Scientist: The starting design is a nanobody against a stress-response A/B barrel domain-containing protein from Lewinella sp. 4G2, with both chains numbered sequentially.

Target: MIHTVYFWLKEELTEAERSNFVAGASALATAPTVLHFYGGGPAPTEERDVTDHSFDYSIHLHFASVPDQKLYQDDPVHLKFVEEQAHKFATVKVFDSLA

Starting nanobody: QVQLQESGGGLVQAGGSLRLSCAASGNTLRGKATGWYRQAPGKERELVASILTETNTNYADSVKGRFTISRDNAKNTVYLQMNSLKPEDTAVYYCAANENGQMEGGRLLEEDVDYWGQGTQVTVSS

Predicted starting complex, target first:
């Protein structure tokens, strides 16, 4: 199961605040049920009608099961990320898919 | 999974105050996006306020400065403090939540709501 999150951050954030967000998001990889973690900003691919490069950062987390994603959702690592970083969020979109 | 139960609605005179409560059971509201919707007779349901954390809240323009959303994690409860009430605030108020903290422009959008409360009536008389 792949848990994918796209972040649009507030425009007024400094580069230091944006770098701190990336470091905070990277720490999510340490949550107990996370099998694999990938994070990154929009890749410089061709602009097409179906592409959306407007997000600031994305994270992609692999879990063994839906219940394991649920445990992650309530884990102190995840709650710490939300508590420390959520004031920076403008838009957050979540896509959960079977894999 | 999560059940949401509103309380605190009732009849109040214009200029008065009410505090709505939304108690959650089955799981914590921490890390979830929560909010209050309202629906007046003959009108579409509208978002009133959203909260992800104490430092990420959003309000409809019609209630800014009068309403305050908050959350008490120890009680697993979200509140809507409604001050300076007007007759146009008369509606059924619904508690809503998204499991994953999903939001758009600080707002918990209706299509993203995973859990709804049953609603509580607020009536503001002139």

How does it sit?

Colleague: The structures and all effects on binding here are computed, not measured. The binder's CDR3 runs along a target strand, with M103 pairing backbone to backbone with V92, and G105 and G106 with A90. Its E99 forms a salt bridge with the target's K70. In CDR2, L52 rests against the target's A86 and F89, while N56 hydrogen-bonds to their backbone. In CDR1, R30 lies against the target's L79 and pairs with E83.

Scientist: The first trial changes the binder with L52Y, E99W and E104M. Does it bind better or worse?

Colleague: Far worse, by prediction, so the starting design stays. The variant has no reliable placement on the target. Tryptophan cannot keep the salt bridge to K70, and tyrosine may crowd A86 and F89, but neither can be separated from the change at 104, beside the target's T91.

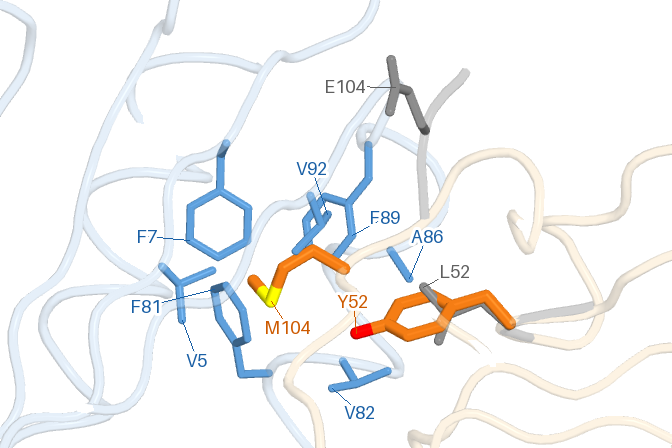
E104M and L52Y are overlaid on the earlier pose near V82, A86, F89 and V92, with old side chains gray, new ones orange and target residues blue. In every panel, a dashed line is a polar contact in that particular model; the text goes by what most predictions agree on, which may be fewer bonds.

Scientist: What is the effect of T57I, E99P and M103F?

Colleague: Negative, as modelled, and no clear pose emerges. The binder's T57 in CDR2 has no steady contact to lose. Proline removes the charge facing K70 and constrains CDR3, while a rigid phenylalanine may fit against V92 less easily than methionine.

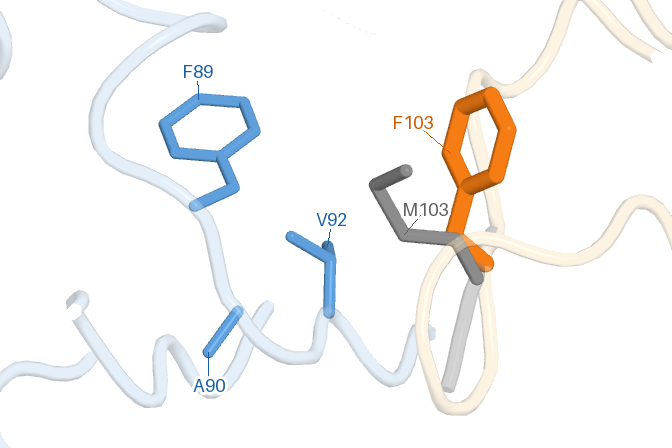
M103F is shown with the target's F89, A90 and V92.

Scientist: Explain what L52I, N100Y and Q102E do.

Colleague: They greatly enhance predicted binding, and all carry forward. In CDR3, N100 touches only the target's V94, whereas Y100 also reaches H3 and Q73, plausibly because a ring covers more surface. E102 keeps the hydrogen bond to V94's backbone and leans on V94 instead of K93. I52 retains leucine's partners, N56 gains H87, and M103 gains F89 and A90. Tyrosine is an appealing explanation, but the trial doesn't isolate it.

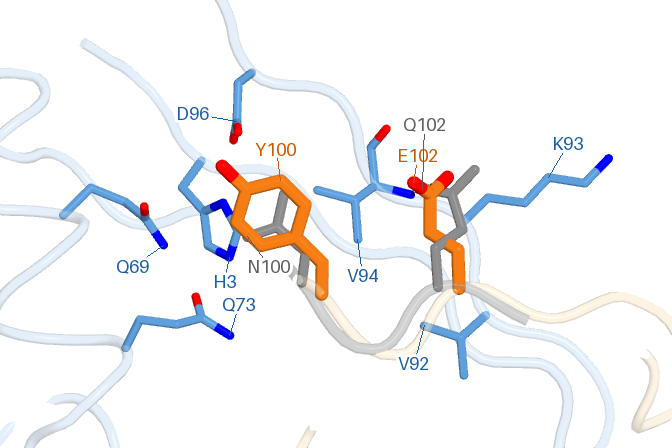
N100Y and Q102E are shown with the target's H3, Q73, K93, V94 and D96.

Scientist: Would N56E, M103T and E104S beat the best design so far?

Colleague: No, predicted binding drops sharply, and the pose becomes uncertain. Glutamate cannot donate hydrogen bonds to the target's backbone as N56's amide can. Threonine is probably too short to replace M103 along F89 to V92. E104 only grazes the target in this design, so serine has less to disrupt.

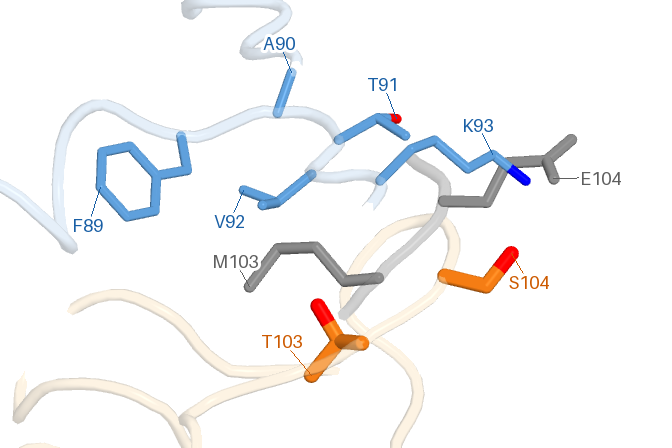
M103T and E104S are shown beside the target's F89 through K93.

Scientist: What is the effect of T53S, T55I and E99G?

Colleague: Strongly negative in the prediction, with no dependable pose. In CDR2, serine removes a methyl group from a residue resting on the target's A86, while T55 merely brushes K10 and H87. Glycine deletes the salt bridge to K70 and probably loosens CDR3.

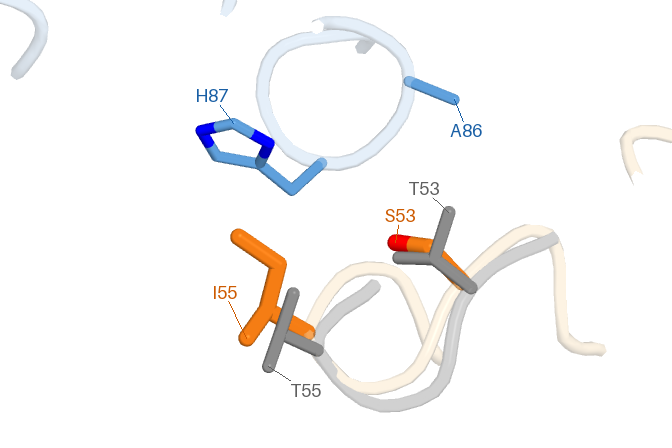
T55I and T53S are overlaid on the earlier pose beside the target's A86 and H87.

Scientist: What does T53I do on its own?

Colleague: It enhances predicted binding and carries forward. Threonine touches the target's A86, and isoleucine extends that contact to H87. The binder's I52 also picks up V82, although N56 loses its contact with H87. Swapping a hydroxyl for more hydrocarbon probably covers this helix surface better, and here the credit belongs to a single change.

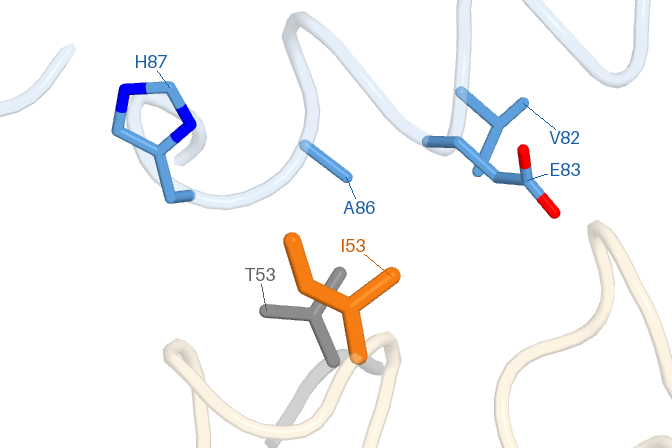
T53I is shown with the target's V82, E83, A86 and H87.

Scientist: Is a variant with A33L, T55S and E104D better or worse?

Colleague: Better, by prediction, and it becomes the best design so far. The contacts don't explain why. Position 33 in CDR1 makes no steady target contact with either side chain, and 55 still only skims K10 and H87. E104 has a salt bridge to the target's K93 going into this trial, which the shorter aspartate gives up.

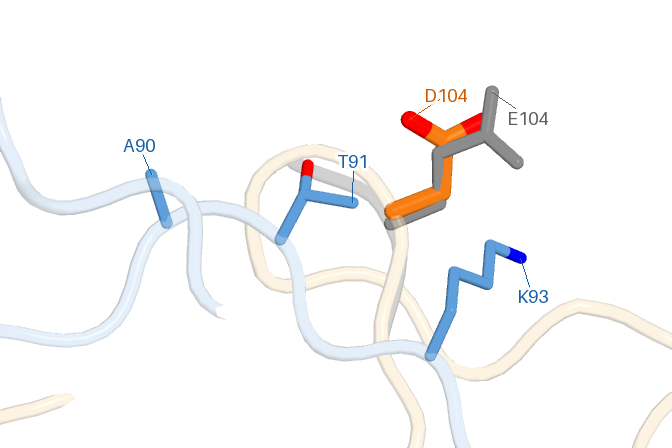
E104D is shown with the target's A90, T91 and K93.

Scientist: And the effect of N27H, G31R and N56Y?

Colleague: Very negative, as computed, leaving no trustworthy pose. The binder's N27 in CDR1 hydrogen-bonds to the target's D74, and histidine may not reproduce that geometry. Arginine adds bulk where G31 just brushes L79 and V82. Tyrosine replaces the small amide that bonds to the backbone of A86 and F89.

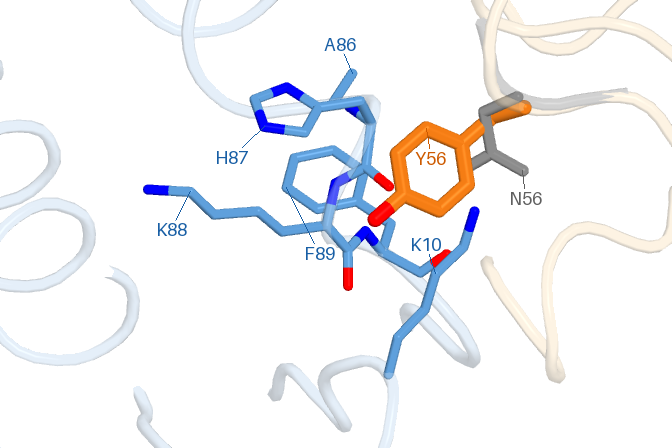
N56Y is overlaid on the earlier pose near the target's K10, A86, H87 and F89.

Scientist: Explain what G31R, I52Y and L109I do.

Colleague: They severely impair predicted binding, and the placement is unresolved. Arginine at 31 and tyrosine at 52, where isoleucine rests on the target's A86, may both crowd the helix. Each has appeared in another losing variant, but never alone. The binder's L109 in CDR3 hardly meets K93, making it a less obvious cause.

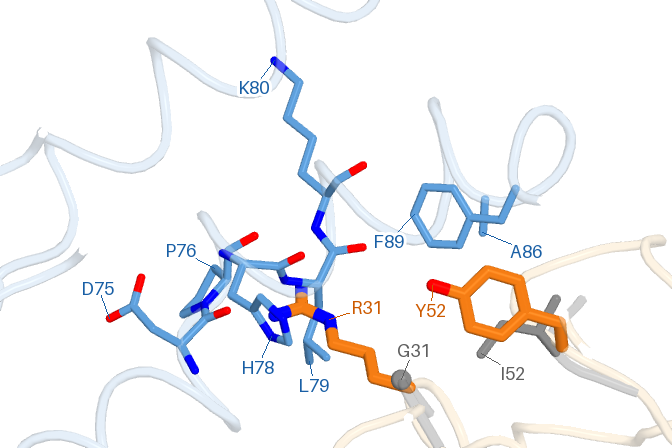
I52Y and G31R are overlaid on the earlier pose near the target's H78, L79, A86 and F89.

Scientist: Does binding improve or drop with S55A, N56R and Y100F?

Colleague: It is predicted to drop steeply, with no convincing pose. In the best design so far, Y100 hydrogen-bonds to the target's D96, and phenylalanine lacks the hydroxyl for that. Arginine may be too long to copy N56's backbone bonds, while S55 has little contact to lose. The hydroxyl's own worth remains uncertain.

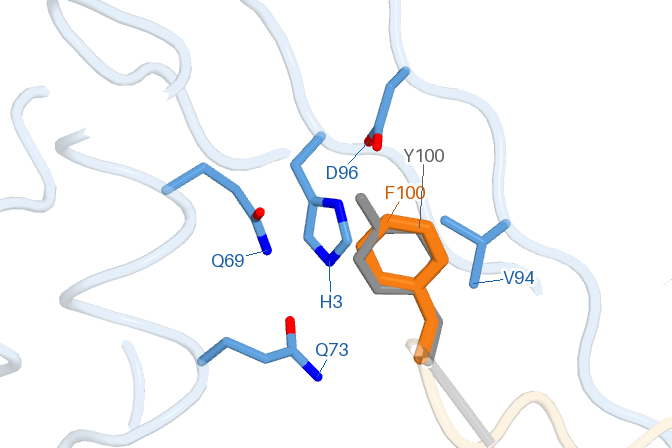
Y100F is overlaid on the earlier pose near the target's H3, Q73, V94 and D96.

Scientist: What is the effect of I53A, N56L and G105S?

Colleague: Strongly negative, as modelled, although this variant still has a defined pose. A53 barely reaches the target's E83 and A86, where isoleucine covers A86 and H87. L56 touches A86 and H87 but forfeits asparagine's hydrogen bonds. S105 preserves glycine's backbone bonds to A90 and T91, so the visible losses are in CDR2.

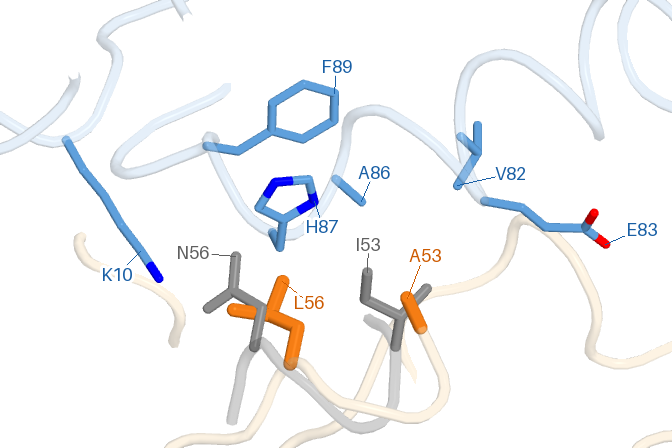
N56L and I53A are shown with the target's E83, A86, H87 and F89.

Scientist: What do I52F, S55K and Y100H do?

Colleague: They impair predicted binding. F52 touches the target's V82 and F89 as well as A86, so a ring can fit there, and K55 stays peripheral. H100 retains H3 and V94 and hydrogen-bonds to Q73, but loses D96. The binder's N27 also loses D74, and its K32 comes near the like-charged K70. Those costs may outweigh the extra packing.

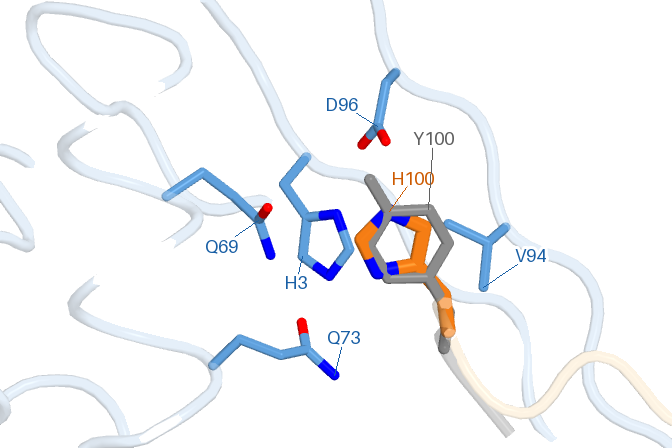
Y100H is shown with the target's H3, Q73, V94 and D96.

Scientist: Would T28N, M103V and G106K be better or worse?

Colleague: Much worse, the prediction says, and no firm pose is found. T28 in CDR1 only grazes the target's D74, but the other changes fall where CDR3 pairs with the strand. Valine lacks methionine's reach across F89 to V92, and lysine may hinder the backbone shape that lets G106 bond to A90.

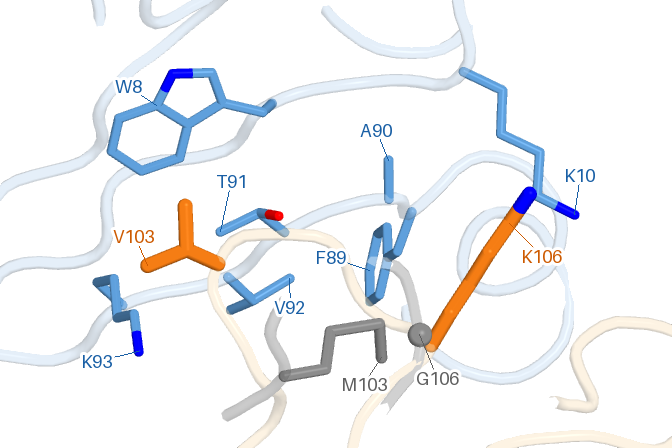
M103V and G106K are overlaid on the earlier pose near the target's F89 through K93.

Scientist: What is the effect of G101R, E102S and L109E, all in CDR3?

Colleague: Heavily negative, by prediction, with the pose in doubt. Serine may be too short to keep E102's packing and hydrogen bond at the target's V94. G101 and L109 scarcely touch V92 and K93 respectively, so charged replacements might act through the loop's shape, though the contacts can't establish that.

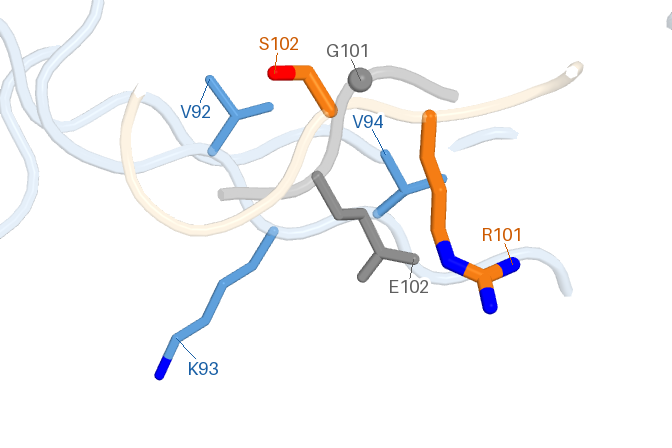
E102S and G101R are shown with the target's V92, K93 and V94.

Scientist: Explain what R30Y, Y100Q and E102L do.

Colleague: They greatly impair predicted binding, and no credible pose remains. Tyrosine cannot replace R30's salt bridge with the target's E83. Glutamine gives up the ring lying across H3, Q73 and V94, and leucine's side chain cannot hydrogen-bond to V94's backbone. Any of these could contribute.

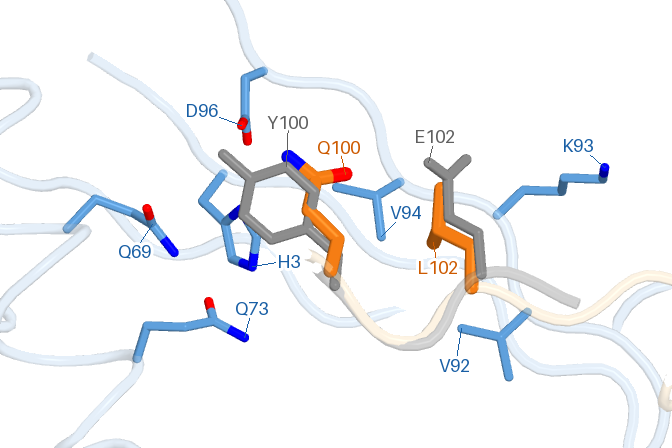
Y100Q and E102L are overlaid on the earlier pose near the target's H3, Q73, V94 and D96.

Scientist: Do S55I, Y100Q and E102V bind better or worse than the best design so far?

Colleague: Far worse, as computed, again without a settled pose. R30 is intact and position 55 has only glancing contacts. That points toward losing the ring at 100 and the polar side chain at 102, both against the target's V94, without separating their effects.

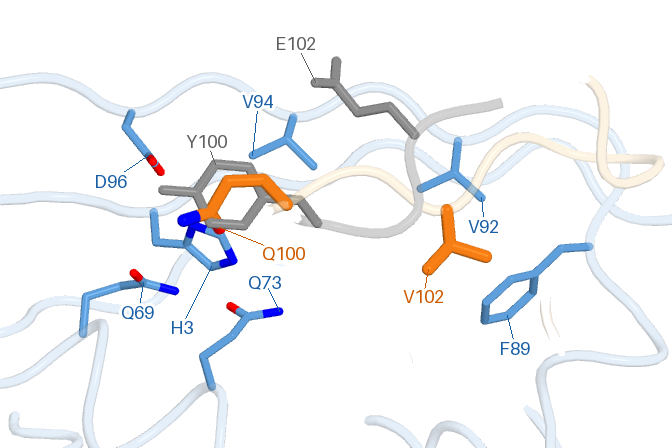
E102V and Y100Q are overlaid on the earlier pose near the target's H3, V92, V94 and D96.

Scientist: What is the effect of I52K alone?

Colleague: Strongly negative in the prediction, and this change is enough to leave the pose undetermined. Isoleucine sits against the target's A86, near F89. Lysine probably brings a charge into a nonpolar patch that cannot compensate for stripping away its water.

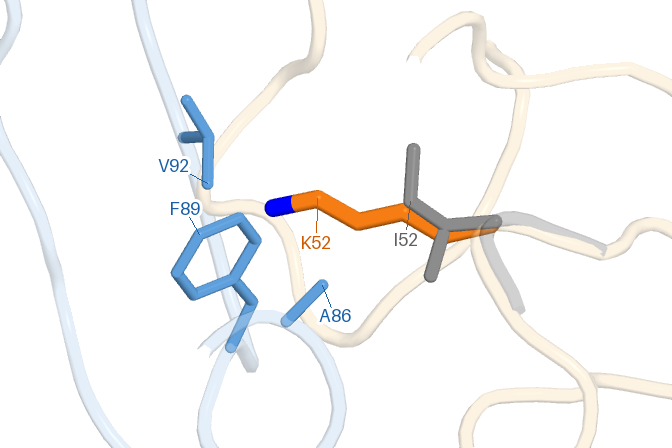
I52K is overlaid on the earlier pose near the target's A86, F89 and V92.

Scientist: Which design is best overall?

Colleague: The one carrying A33L, L52I, T53I, T55S, N100Y, Q102E and E104D. Its modelled interface is confident, and it is predicted to bind far better than the starting design.

Final nanobody: QVQLQESGGGLVQAGGSLRLSCAASGNTLRGKLTGWYRQAPGKERELVASIIIESNTNYADSVKGRFTISRDNAKNTVYLQMNSLKPEDTAVYYCAANEYGEMDGGRLLEEDVDYWGQGTQVTVSS

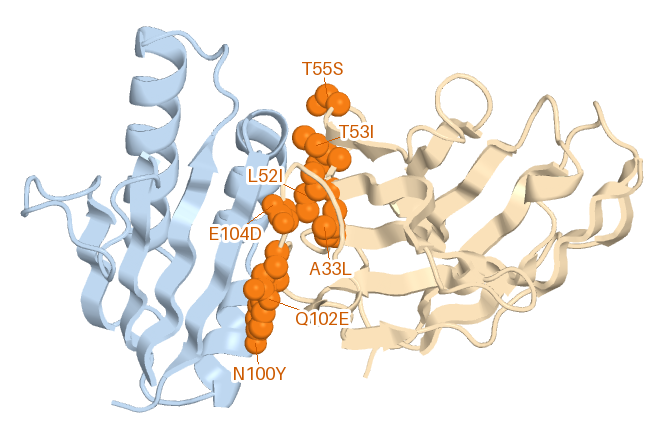
The whole final complex shows the target in pale blue, the binder in pale orange and the changed side chains as orange spheres.

Scientist: So what does this target want from a binder?

Colleague: The predictions favor a CDR3 that pairs with the target's strand at A90 to V92, using a long, flexible methionine at 103 and glycines at 105 and 106. They favor tyrosine at 100, covering H3, Q73 and V94 and bonding to D96, with a polar residue such as glutamate at 102 to meet V94's backbone.

Against the helix at A86 and H87, they favor aliphatic side chains, here isoleucines at 52 and 53, beside an asparagine at 56 that bonds to the target's backbone. Around this core, the binder's R30, E99 and D112 pair with the target's E83, K70 and K93, and N27 bonds to D74.

The clearest lessons, from single changes, are to prefer isoleucine over threonine at 53 and avoid lysine at 52. The predictions also discourage aromatics at 52, arginine at 31 and replacing N56, E99, Y100 or M103, though those warnings all come from combined changes.